# Reading an antibody interface with a DUF2283 protein

The target is a bacterial DUF2283 domain-containing protein: MKITVDKETDTLYFRLDENKIVESEEVRPGVIFDYDENDAVIGVEFLNVSSRTTKEDLSNMQFESA

The starting antibody Fv, with its heavy chain (HC) and light chain (LC) each numbered sequentially: VH: EVQLVQSGAEVKKPGESLKISCKGSGYTFDNYRIGWVRQMPGKGLEWMGIIITLYGQTRYSPSFQGQVTISADKSITTAYLQWSSLKASDTAMYYCARRDPGNTIGYEHWGQGTLVTVSS VL: DIVMTQTPLSSPVTLGQPASISCRSSQSLVDILGINRLYWLQQRPGQPPRLLIYEGSKRLSGVPDRFSGSGAGTDFTLKISRVEAEDVGVYYCMQNEQAPTTFGGGTKVEIK

Folding the sequences together gives this model.
């Protein structure tokens, strides 16, 4: 899984695997799902991230693995 | 073989409109960003803005906000840069460049450039 | 905006000798993952820019290993270990850690 903060486009992207993206859908305003050929969600993109969280919170991402 | 093919050179007069194009091939157009870069004669590179081609959402450099419009047509895998009223100072080479959505590698693929000449 | 300052403006180099180009940013280019969002581009005469180095030091596939990037934070260097005739052109550093994306002023490499 790859997580990207893209300040050029103001987006936050979660890539769940490296399969080819064959379709994308905006499922809510500013929330995009990417699908592979098997209709599985393999990516999630949040647009306008600066309106959803602060720079401080975005800069302090925490990862917890159980 | 990823390719970005831009429209041909343009000679225009001040006040005229112009729309130049950047056609992508060899990849899934909707999955990537297209950025536009200006290079004035004898000068360096200037980032103008970027489009998320899937939805047409744009971000502009403050220097170009309100000066140009970036757009895309997914059905023909083409991005555009357009002016409603050209100025002599718009004389430059304009490049499109493809950027990966995760920005892992960045602007790996570039178009050949479109020379725009605006003179009275 | 992050200001990118390149030195030198011109680097005349004897064929086969090294060249070194400096890029300094006005702010740190380290992203939240600790990655330097610094890029090096080559523009040969009459050609579009070509990406050489990303993340400050990683060579793009197909870029000769005589090109190397180093540095971190605000200070970055592009080195060409042995300049060849095909290396003539203008080199730019670029950052996209912070919008707007900005470029250095360029360094012209030429054979003397």
């Amino acid at each position: 899984m790859k997580i990207t903060v893209d300040k050029e486009t103001d987006t936050l992207y979660f890539r769940l695997d490296e399969n080819k993206i064959v379709e994308s859908e905006e499922v809510r305003p500013g929330v995009i799902f990417d699908y592979d050929e098997n209709d599985a969600v393999i990516g999630v993109e949040f647009l306008n991230v600066s309106s959803r969280t602060t720079k401080e919170d975005l800069s302090n991402m925490q990862f917890e693995s159980a | 073989e990823v390719q970005l093919v831009q429209s041909g050179a343009e000679v225009k007069k001040p006040g005229e409109s112009l729309k130049i194009s950047c056609k992508g091939s060899g990849y899934t157009f909707d999955n990537y960003r297209i950025g536009w870069v200006r290079q004035m004669p004898g000068k360096g590179l200037e980032w103008m803005g970027i489009i998320i081609t899937l939805y047409g959402q744009t971000r502009y450099s403050p220097s170009f906000q309100g000066q140009v419009t970036i757009s895309a047509d997914k059905s023909i895998t083409t991005a555009y840069l357009q002016w409603s009223s050209l100025k002599a100072s718009d004389t430059a080479m304009y490049y499109c460049a493809r950027r990966d959505p995760g920005n892992t590698i960045g602007y790996e693929h570039w178009g050949q450039g479109t020379l725009v000449t605006v003179s009275s | 905006d992050i200001v990118m300052t390149q030195t030198p403006l011109s680097s005349p180099v004897t064929l086969g000798q090294p060249a070194s180009i400096s890029c300094r940013s006005s702010q740190s280019l380290v992203d939240i993952l600790g990655i330097n969002r610094l890029y090096w581009l080559q523009q040969r005469p009459g050609q579009p820019p070509r990406l050489l180095i990303y993340e400050g030091s990683k060579r793009l596939s197909g870029v000769p290993d005589r090109f190397s990037g180093s540095g971190a934070g605000t200070d970055f260097t592009l080195k060409i270990s042995r300049v060849e005739a095909e290396d003539v052109g203008v080199y730019y550093c670029m950052q996209n850690e912070q919008a707007p994306t900005t470029f250095g002023g360029g360094t012209k490499v030429e054979i003397k």

Every structure and every effect on binding here is a computed prediction, not a measurement.

## Step 1: HC 55 and LC 99

What happens if we change HC tyrosine 55 to asparagine and LC alanine 99 to phenylalanine? The design is predicted to bind far better, and it becomes the parent, the version on which further replacements are made.

In CDR-H2, HC Tyr55 lies against target Glu26 and Ile32. Asparagine gives up Ile32 but hydrogen-bonds to Glu26, while HC Ile52 and Leu54 gain packing nearby. In CDR-L3, LC Ala99 hardly reaches the target, whereas phenylalanine rests against its Glu8. Either the polar partner or the added ring could be responsible.

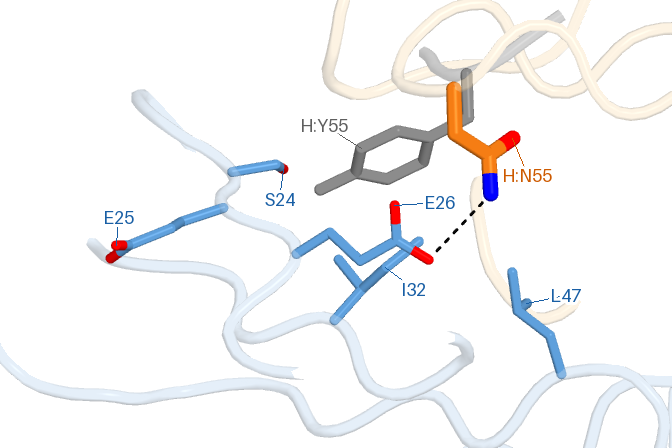
HC tyrosine 55 to asparagine, with the old side chain gray, the new one orange, and target residues including Glu26 and Ile32 blue. Dashes in these pictures mark polar contacts in a single prediction; only those that persist from model to model count as bonds in the text.

## Step 2: HC 99 and LC 33

How about HC arginine 99 to lysine together with LC leucine 33 to phenylalanine? This pair comes out ahead in the prediction, and both replacements join the parent.

Lysine preserves arginine's salt bridges to target Asp6 and Glu8. In CDR-L1, leucine meets only target Ile3, but phenylalanine spreads over Ile3, Thr4, Val5 and Met61. A broad ring on a largely nonpolar patch is a plausible explanation, though it is not tested alone.

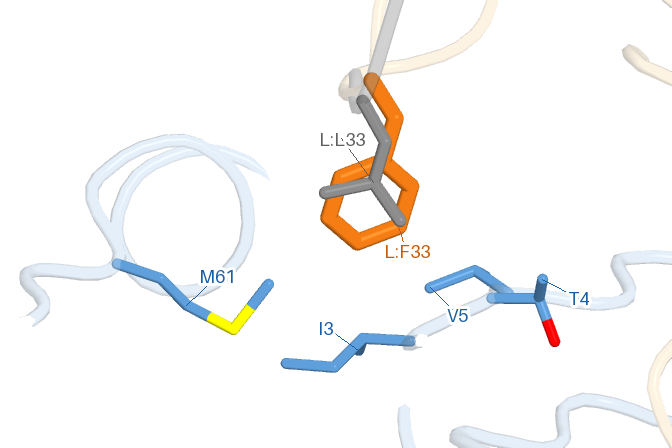
LC leucine 33 to phenylalanine beside target Ile3, Thr4, Val5 and Met61.

## Step 3: HC 103 and LC 99

What would you expect from HC asparagine 103 to glutamine with LC phenylalanine 99 to serine? The combination is computed to be unfavorable, so the parent stays.

The longer amide trades packing against target Asp6 for a hydrogen bond to Lys2. Serine merely brushes target Lys7 and leaves Glu8 without the ring's cover. That lost packing may outweigh the new bond.

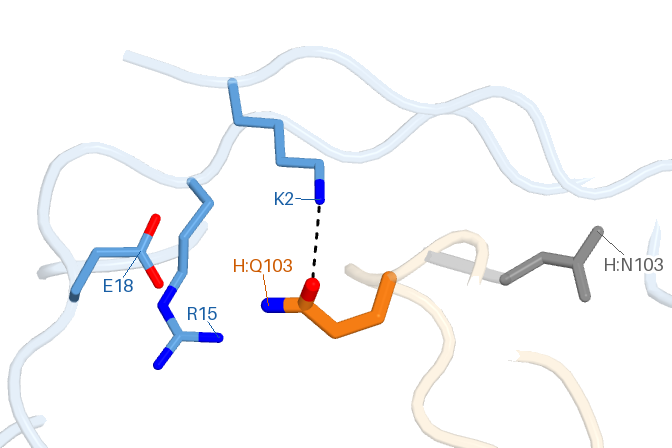
HC asparagine 103 to glutamine near target Lys2, Arg15 and Glu18, with the old binder overlaid on the new pose.

## Step 4: HC 59 and HC 99

Suppose we change HC arginine 59 to tyrosine and HC lysine 99 to tyrosine: what follows? Predicted binding is about the same, and we keep the parent.

At HC 59, the hydrogen bond to the target backbone moves from Lys7 to Thr9, and the ring leans on Thr9 and Asp10. HC Tyr99 forfeits the salt bridges but hydrogen-bonds to target Asp6 and packs against Asp6 and Glu8. These contacts seem to compensate for the missing charges.

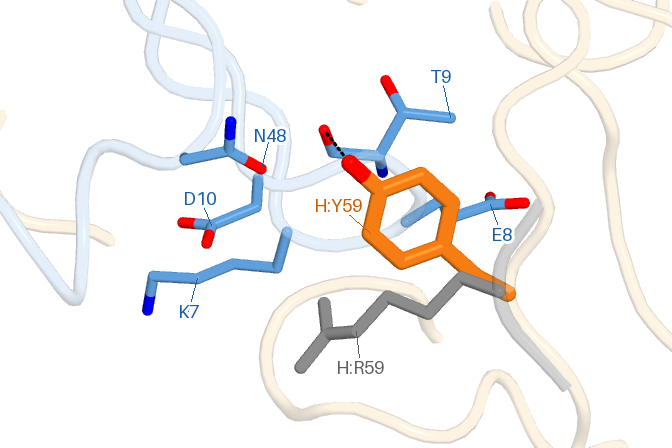
HC arginine 59 to tyrosine beside target Lys7 through Asp10 and Asn48.

## Step 5: HC 107 and LC 37

Where do HC tyrosine 107 to asparagine and LC arginine 37 to glutamate take us? The variant is predicted to bind worse than the parent and is set aside.

HC Tyr107 both hydrogen-bonds to target Glu8 and presses against it, and asparagine appears too short for either job. LC Arg37 only grazes target Thr4, and glutamate makes no lasting contact. The missing tyrosine is therefore the likelier cause.

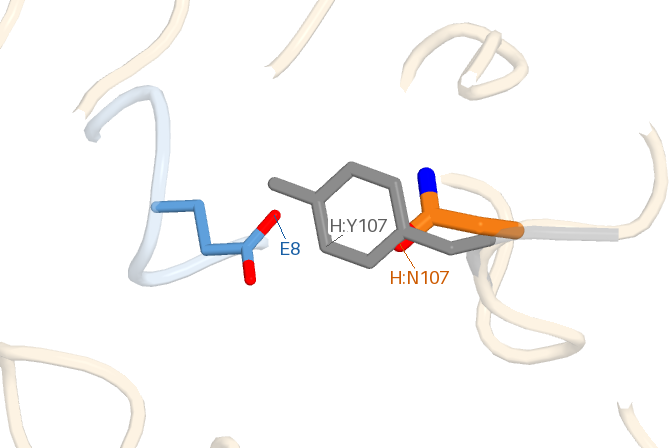
HC tyrosine 107 to asparagine, shown with target Glu8.

## Step 6: HC 101 and LC 33

What if we change HC proline 101 to valine and LC phenylalanine 33 to valine? The pair comes out behind in the prediction and is dropped.

HC Val101 retains proline's contact with target Tyr13 and adds Glu45. LC Val33, however, loses the whole patch around target Ile3 and Met61, suggesting that a nonpolar side chain also needs reach. The backbone hydrogen bond from HC Gly102 to target Thr4 disappears too, so either replacement may contribute.

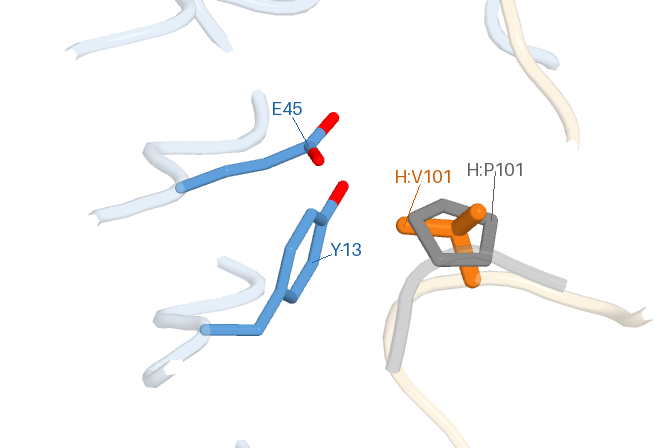
HC proline 101 to valine next to target Tyr13 and Glu45.

## Step 7: HC 50

How does HC isoleucine 50 to valine fare on its own? It is predicted to be tolerated, with no clear gain, so the parent keeps isoleucine.

Valine, one carbon smaller, still touches target Thr9 but no longer Glu8. Contacts elsewhere come and go, and this particular touch on Glu8 seems dispensable.

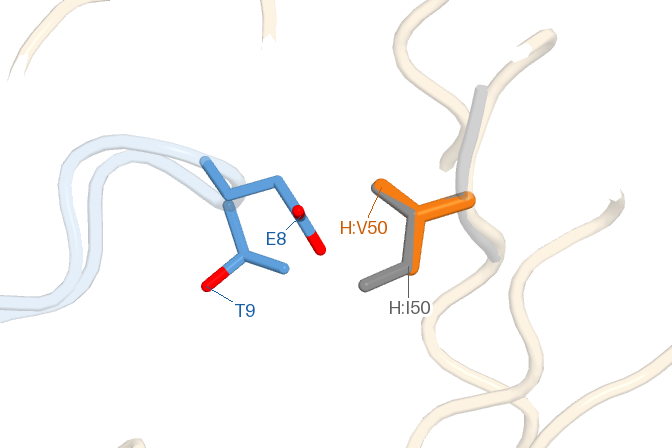
HC isoleucine 50 to valine beside target Glu8 and Thr9.

## Step 8: HC 103 and LC 99

What do you make of HC asparagine 103 to lysine with LC phenylalanine 99 to arginine? Together they are predicted to be damaging, and neither is kept.

Lysine gives up asparagine's packing against target Asp6. Arginine stays against target Glu8 and bonds to its backbone, but HC Ile50 and Ile52 lose packing on that loop. Adding positive charge near acidic residues apparently does not make up for a disturbed fit.

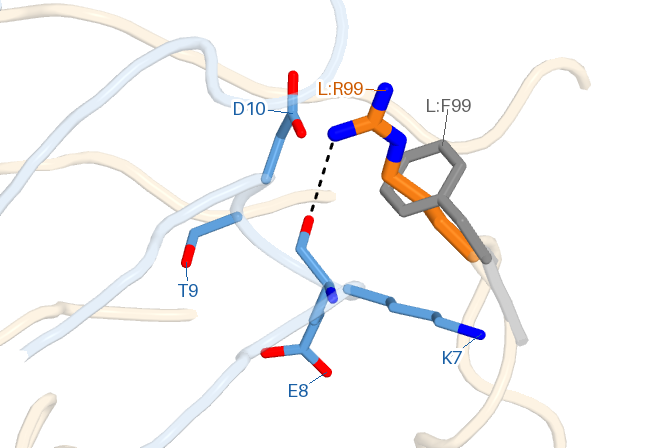
LC phenylalanine 99 to arginine beside target Lys7, Glu8, Thr9 and Asp10.

## Step 9: HC 59

Which way does HC arginine 59 to lysine move the design? It comes out level in the prediction, and the parent is unchanged.

Both side chains donate a hydrogen bond to the backbone of target Lys7. Recall that tyrosine also finds this loop's backbone in step 4: the position seems to accept various donors with enough reach.

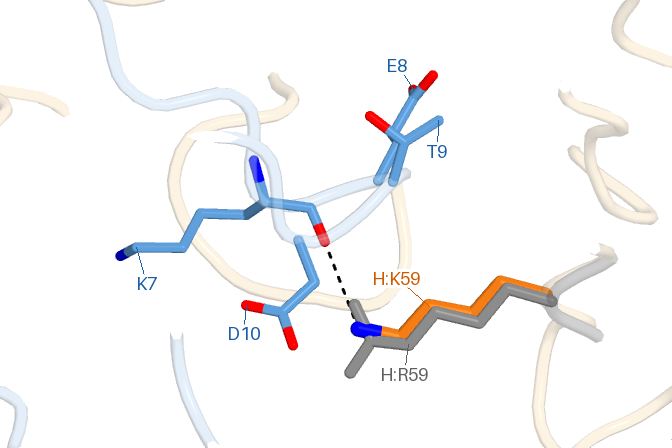
HC arginine 59 to lysine alongside target Lys7 through Asp10.

## Step 10: HC 99 and LC 32

And if we change HC lysine 99 to serine and LC isoleucine 32 to phenylalanine? This variant is predicted to bind worse, so we return to the parent.

Serine loses the salt bridges to target Asp6 and Glu8 and, unlike tyrosine in step 4, offers no contact in exchange. That probably matters, even though HC Asn103 now bonds to both acids. Meanwhile, LC 32 shifts from target Leu58 and Ser59 to Ser59 and Met61, with an effect we cannot separate.

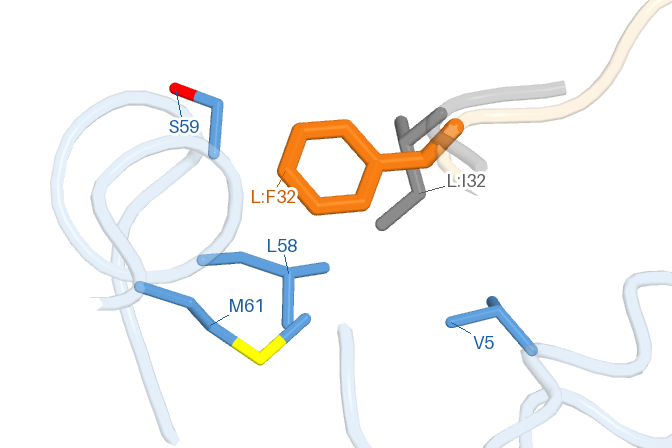
LC isoleucine 32 to phenylalanine among target Val5, Leu58, Ser59 and Met61.

## Step 11: LC 97

What is the effect of LC glutamate 97 to alanine? It is computed to be roughly neutral and is not carried forward.

Glutamate makes a salt bridge and a backbone hydrogen bond with target Lys7, which alanine scarcely reaches. Charged groups give up favorable contact with water when they pair, so this bridge may be worth little. New packing by LC Asp31 and Phe33 could also offset its loss.

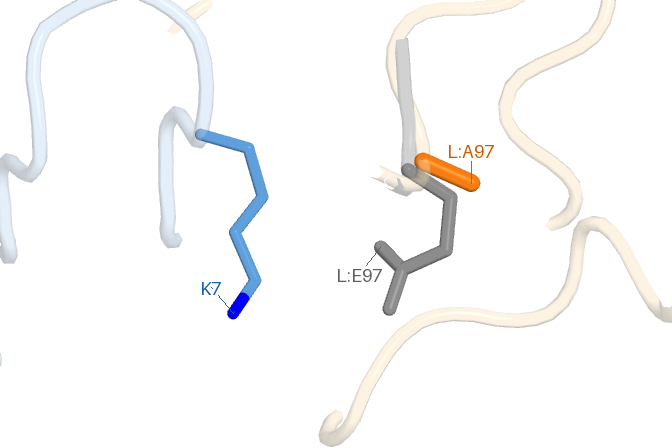
LC glutamate 97 to alanine, shown with target Lys7.

## Step 12: HC 33 and HC 107

How do HC arginine 33 to glutamine and HC tyrosine 107 to glycine compare with the parent? They come out behind in the prediction and are discarded.

Arginine hydrogen-bonds to target Thr11 and pairs with Glu45, while the shorter, neutral glutamine does neither. Glycine removes tyrosine's hold on target Glu8, which also loses its salt bridge to HC Lys99. With both acidic sites affected, we cannot apportion the cost.

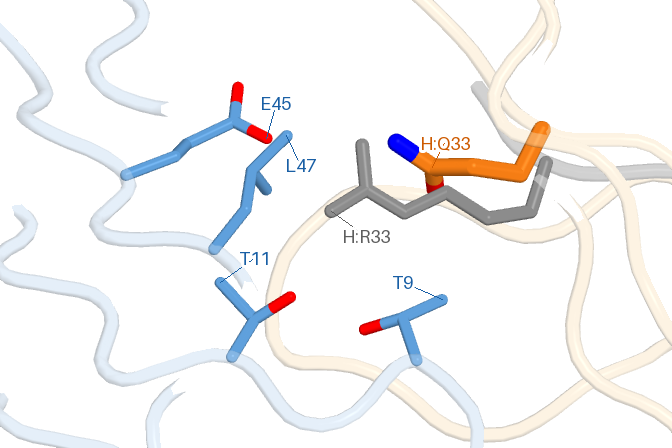
HC arginine 33 to glutamine near target Thr9, Thr11, Glu45 and Leu47.

## Step 13: HC 102 and LC 99

What is your guess for HC glycine 102 to valine with LC phenylalanine 99 to tyrosine? The pair is computed to be unfavorable, leaving the parent in place.

Valine gains packing against target Tyr13 but loses glycine's backbone hydrogen bond to Thr4, perhaps because a branched residue restricts the loop's shape. Tyrosine adds only a hydroxyl, yet no longer sits firmly against target Glu8. Either loss could count.

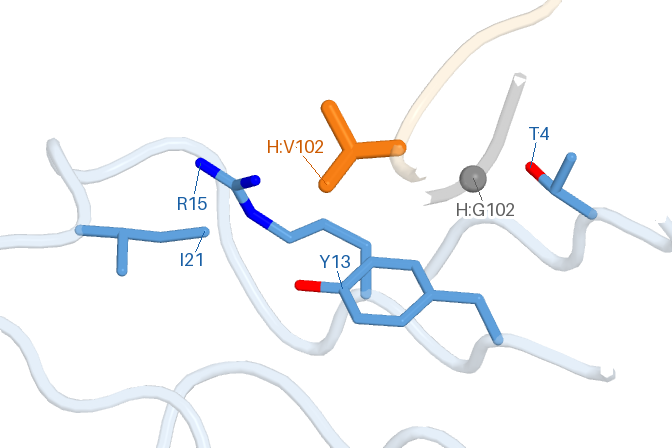
HC glycine 102 to valine with target Thr4, Tyr13, Arg15 and Ile21.

## Step 14: HC 101 and HC 107

What comes of HC proline 101 to tyrosine with HC tyrosine 107 to tryptophan? The design is predicted to bind far worse, and the parent stands.

HC Tyr101 keeps the contact with target Tyr13 and adds packing and a hydrogen bond at Glu45. Tryptophan preserves the bond and packing at target Glu8. Between them, HC Gly102 and Asn103 lose their contacts with target Thr4 and Asp6. The larger rings may distort CDR-H3, but the contacts do not explain so large a drop.

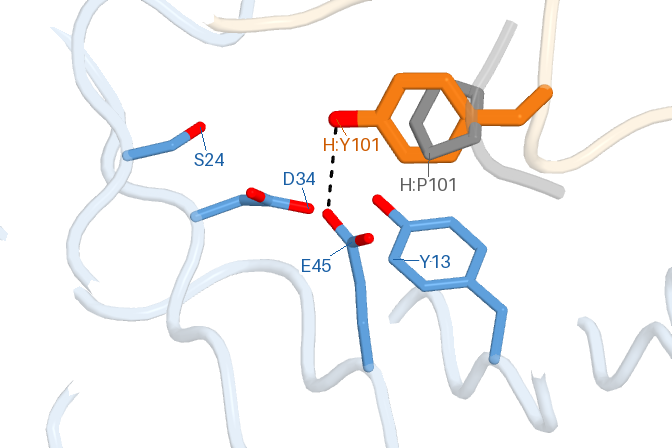
HC proline 101 to tyrosine among target Tyr13, Ser24, Asp34 and Glu45.

## Step 15: HC 107

What does HC tyrosine 107 to glycine do by itself? It is predicted to be damaging, so tyrosine stays.

The hydrogen bond and packing at target Glu8 vanish, and HC Ile50 and Asn103 lose contacts with target Glu8 and Asp6. This isolates the tyrosine's value, and suggests that step 12 could fall behind even without its replacement at HC 33.

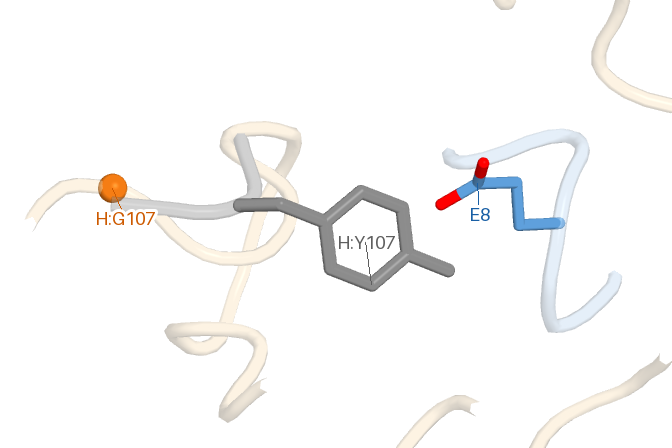
HC tyrosine 107 to glycine, shown with target Glu8.

## Step 16: HC 103

How does the design respond to HC asparagine 103 to aspartate? Predicted binding hardly changes, and the parent keeps asparagine.

Aspartate still lies against target Asp6, now bringing like charges together. Elsewhere, target Lys2 gains a salt bridge with LC Glu55 and a hydrogen bond with the backbone of HC Thr104, which may balance the repulsion.

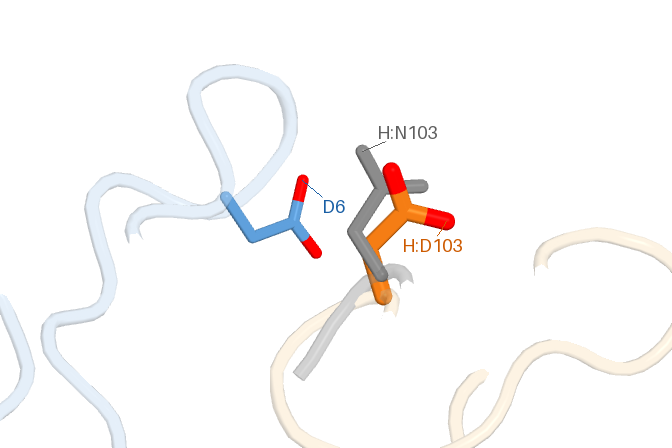
HC asparagine 103 to aspartate next to target Asp6.

## Step 17: HC 29

What would you predict for HC phenylalanine 29 to lysine? It is predicted to be advantageous and is carried forward.

Phenylalanine has no lasting contact with the target, whereas lysine rests against its Ile21, presumably through the side chain's hydrocarbon stem. Nearby, HC Asn31 leaves target Ile21 and Ser24 to pack against Ile32 and hydrogen-bond to Asp34 and Glu45. The benefit may thus come partly from a repositioning of CDR-H1.

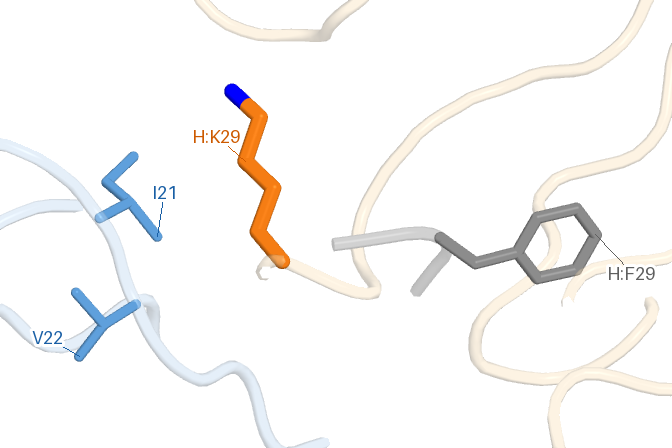
HC phenylalanine 29 to lysine near target Ile21 and Val22, with the old binder overlaid on the new pose.

## What does this target want from a binder?

The best design combines steps 1, 2 and 17 and is predicted to bind far better than the start, with a confidently modelled interface: VH: EVQLVQSGAEVKKPGESLKISCKGSGYTKDNYRIGWVRQMPGKGLEWMGIIITLNGQTRYSPSFQGQVTISADKSITTAYLQWSSLKASDTAMYYCARKDPGNTIGYEHWGQGTLVTVSS VL: DIVMTQTPLSSPVTLGQPASISCRSSQSLVDIFGINRLYWLQQRPGQPPRLLIYEGSKRLSGVPDRFSGSGAGTDFTLKISRVEAEDVGVYYCMQNEQFPTTFGGGTKVEIK

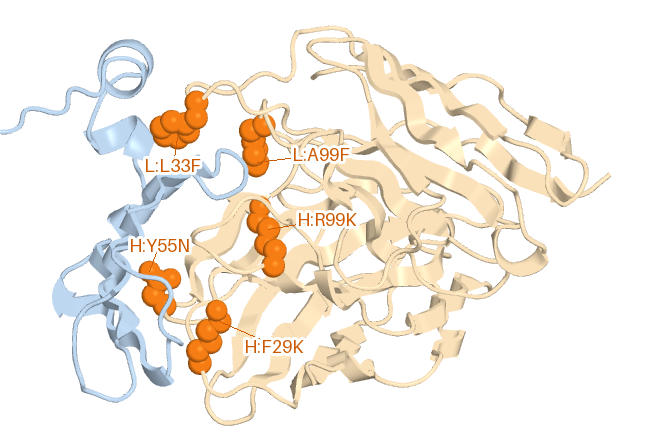
The whole final complex, with the target pale blue, the binder pale orange, and side chains that differ from the start as orange spheres.

The predictions favor surrounding target Asp6 and Glu8 with hydrogen-bond donors and close packing. HC Tyr107 has the most direct support. HC 99 appears to need a side chain that reaches these acids, such as lysine or tyrosine. Phenylalanine is favored at LC 99 against target Glu8, and at LC 33 on the patch around target Val5 and Met61, though both judgments rest on paired replacements.

Along the target's strands, the favored design places HC Asn55 at Glu26, HC Asn31 at Asp34 and Glu45, and HC Arg33 at Glu45, with HC Lys29 against target Ile21 in a neighboring loop. HC 50, HC 59 and LC 97 allow some latitude, and HC 103 accepts aspartate.

The predictions discourage stripping the side chain from HC 107 and, less certainly, placing small residues at HC 99, LC 33 or LC 99, or adding bulk at HC 101 through 103.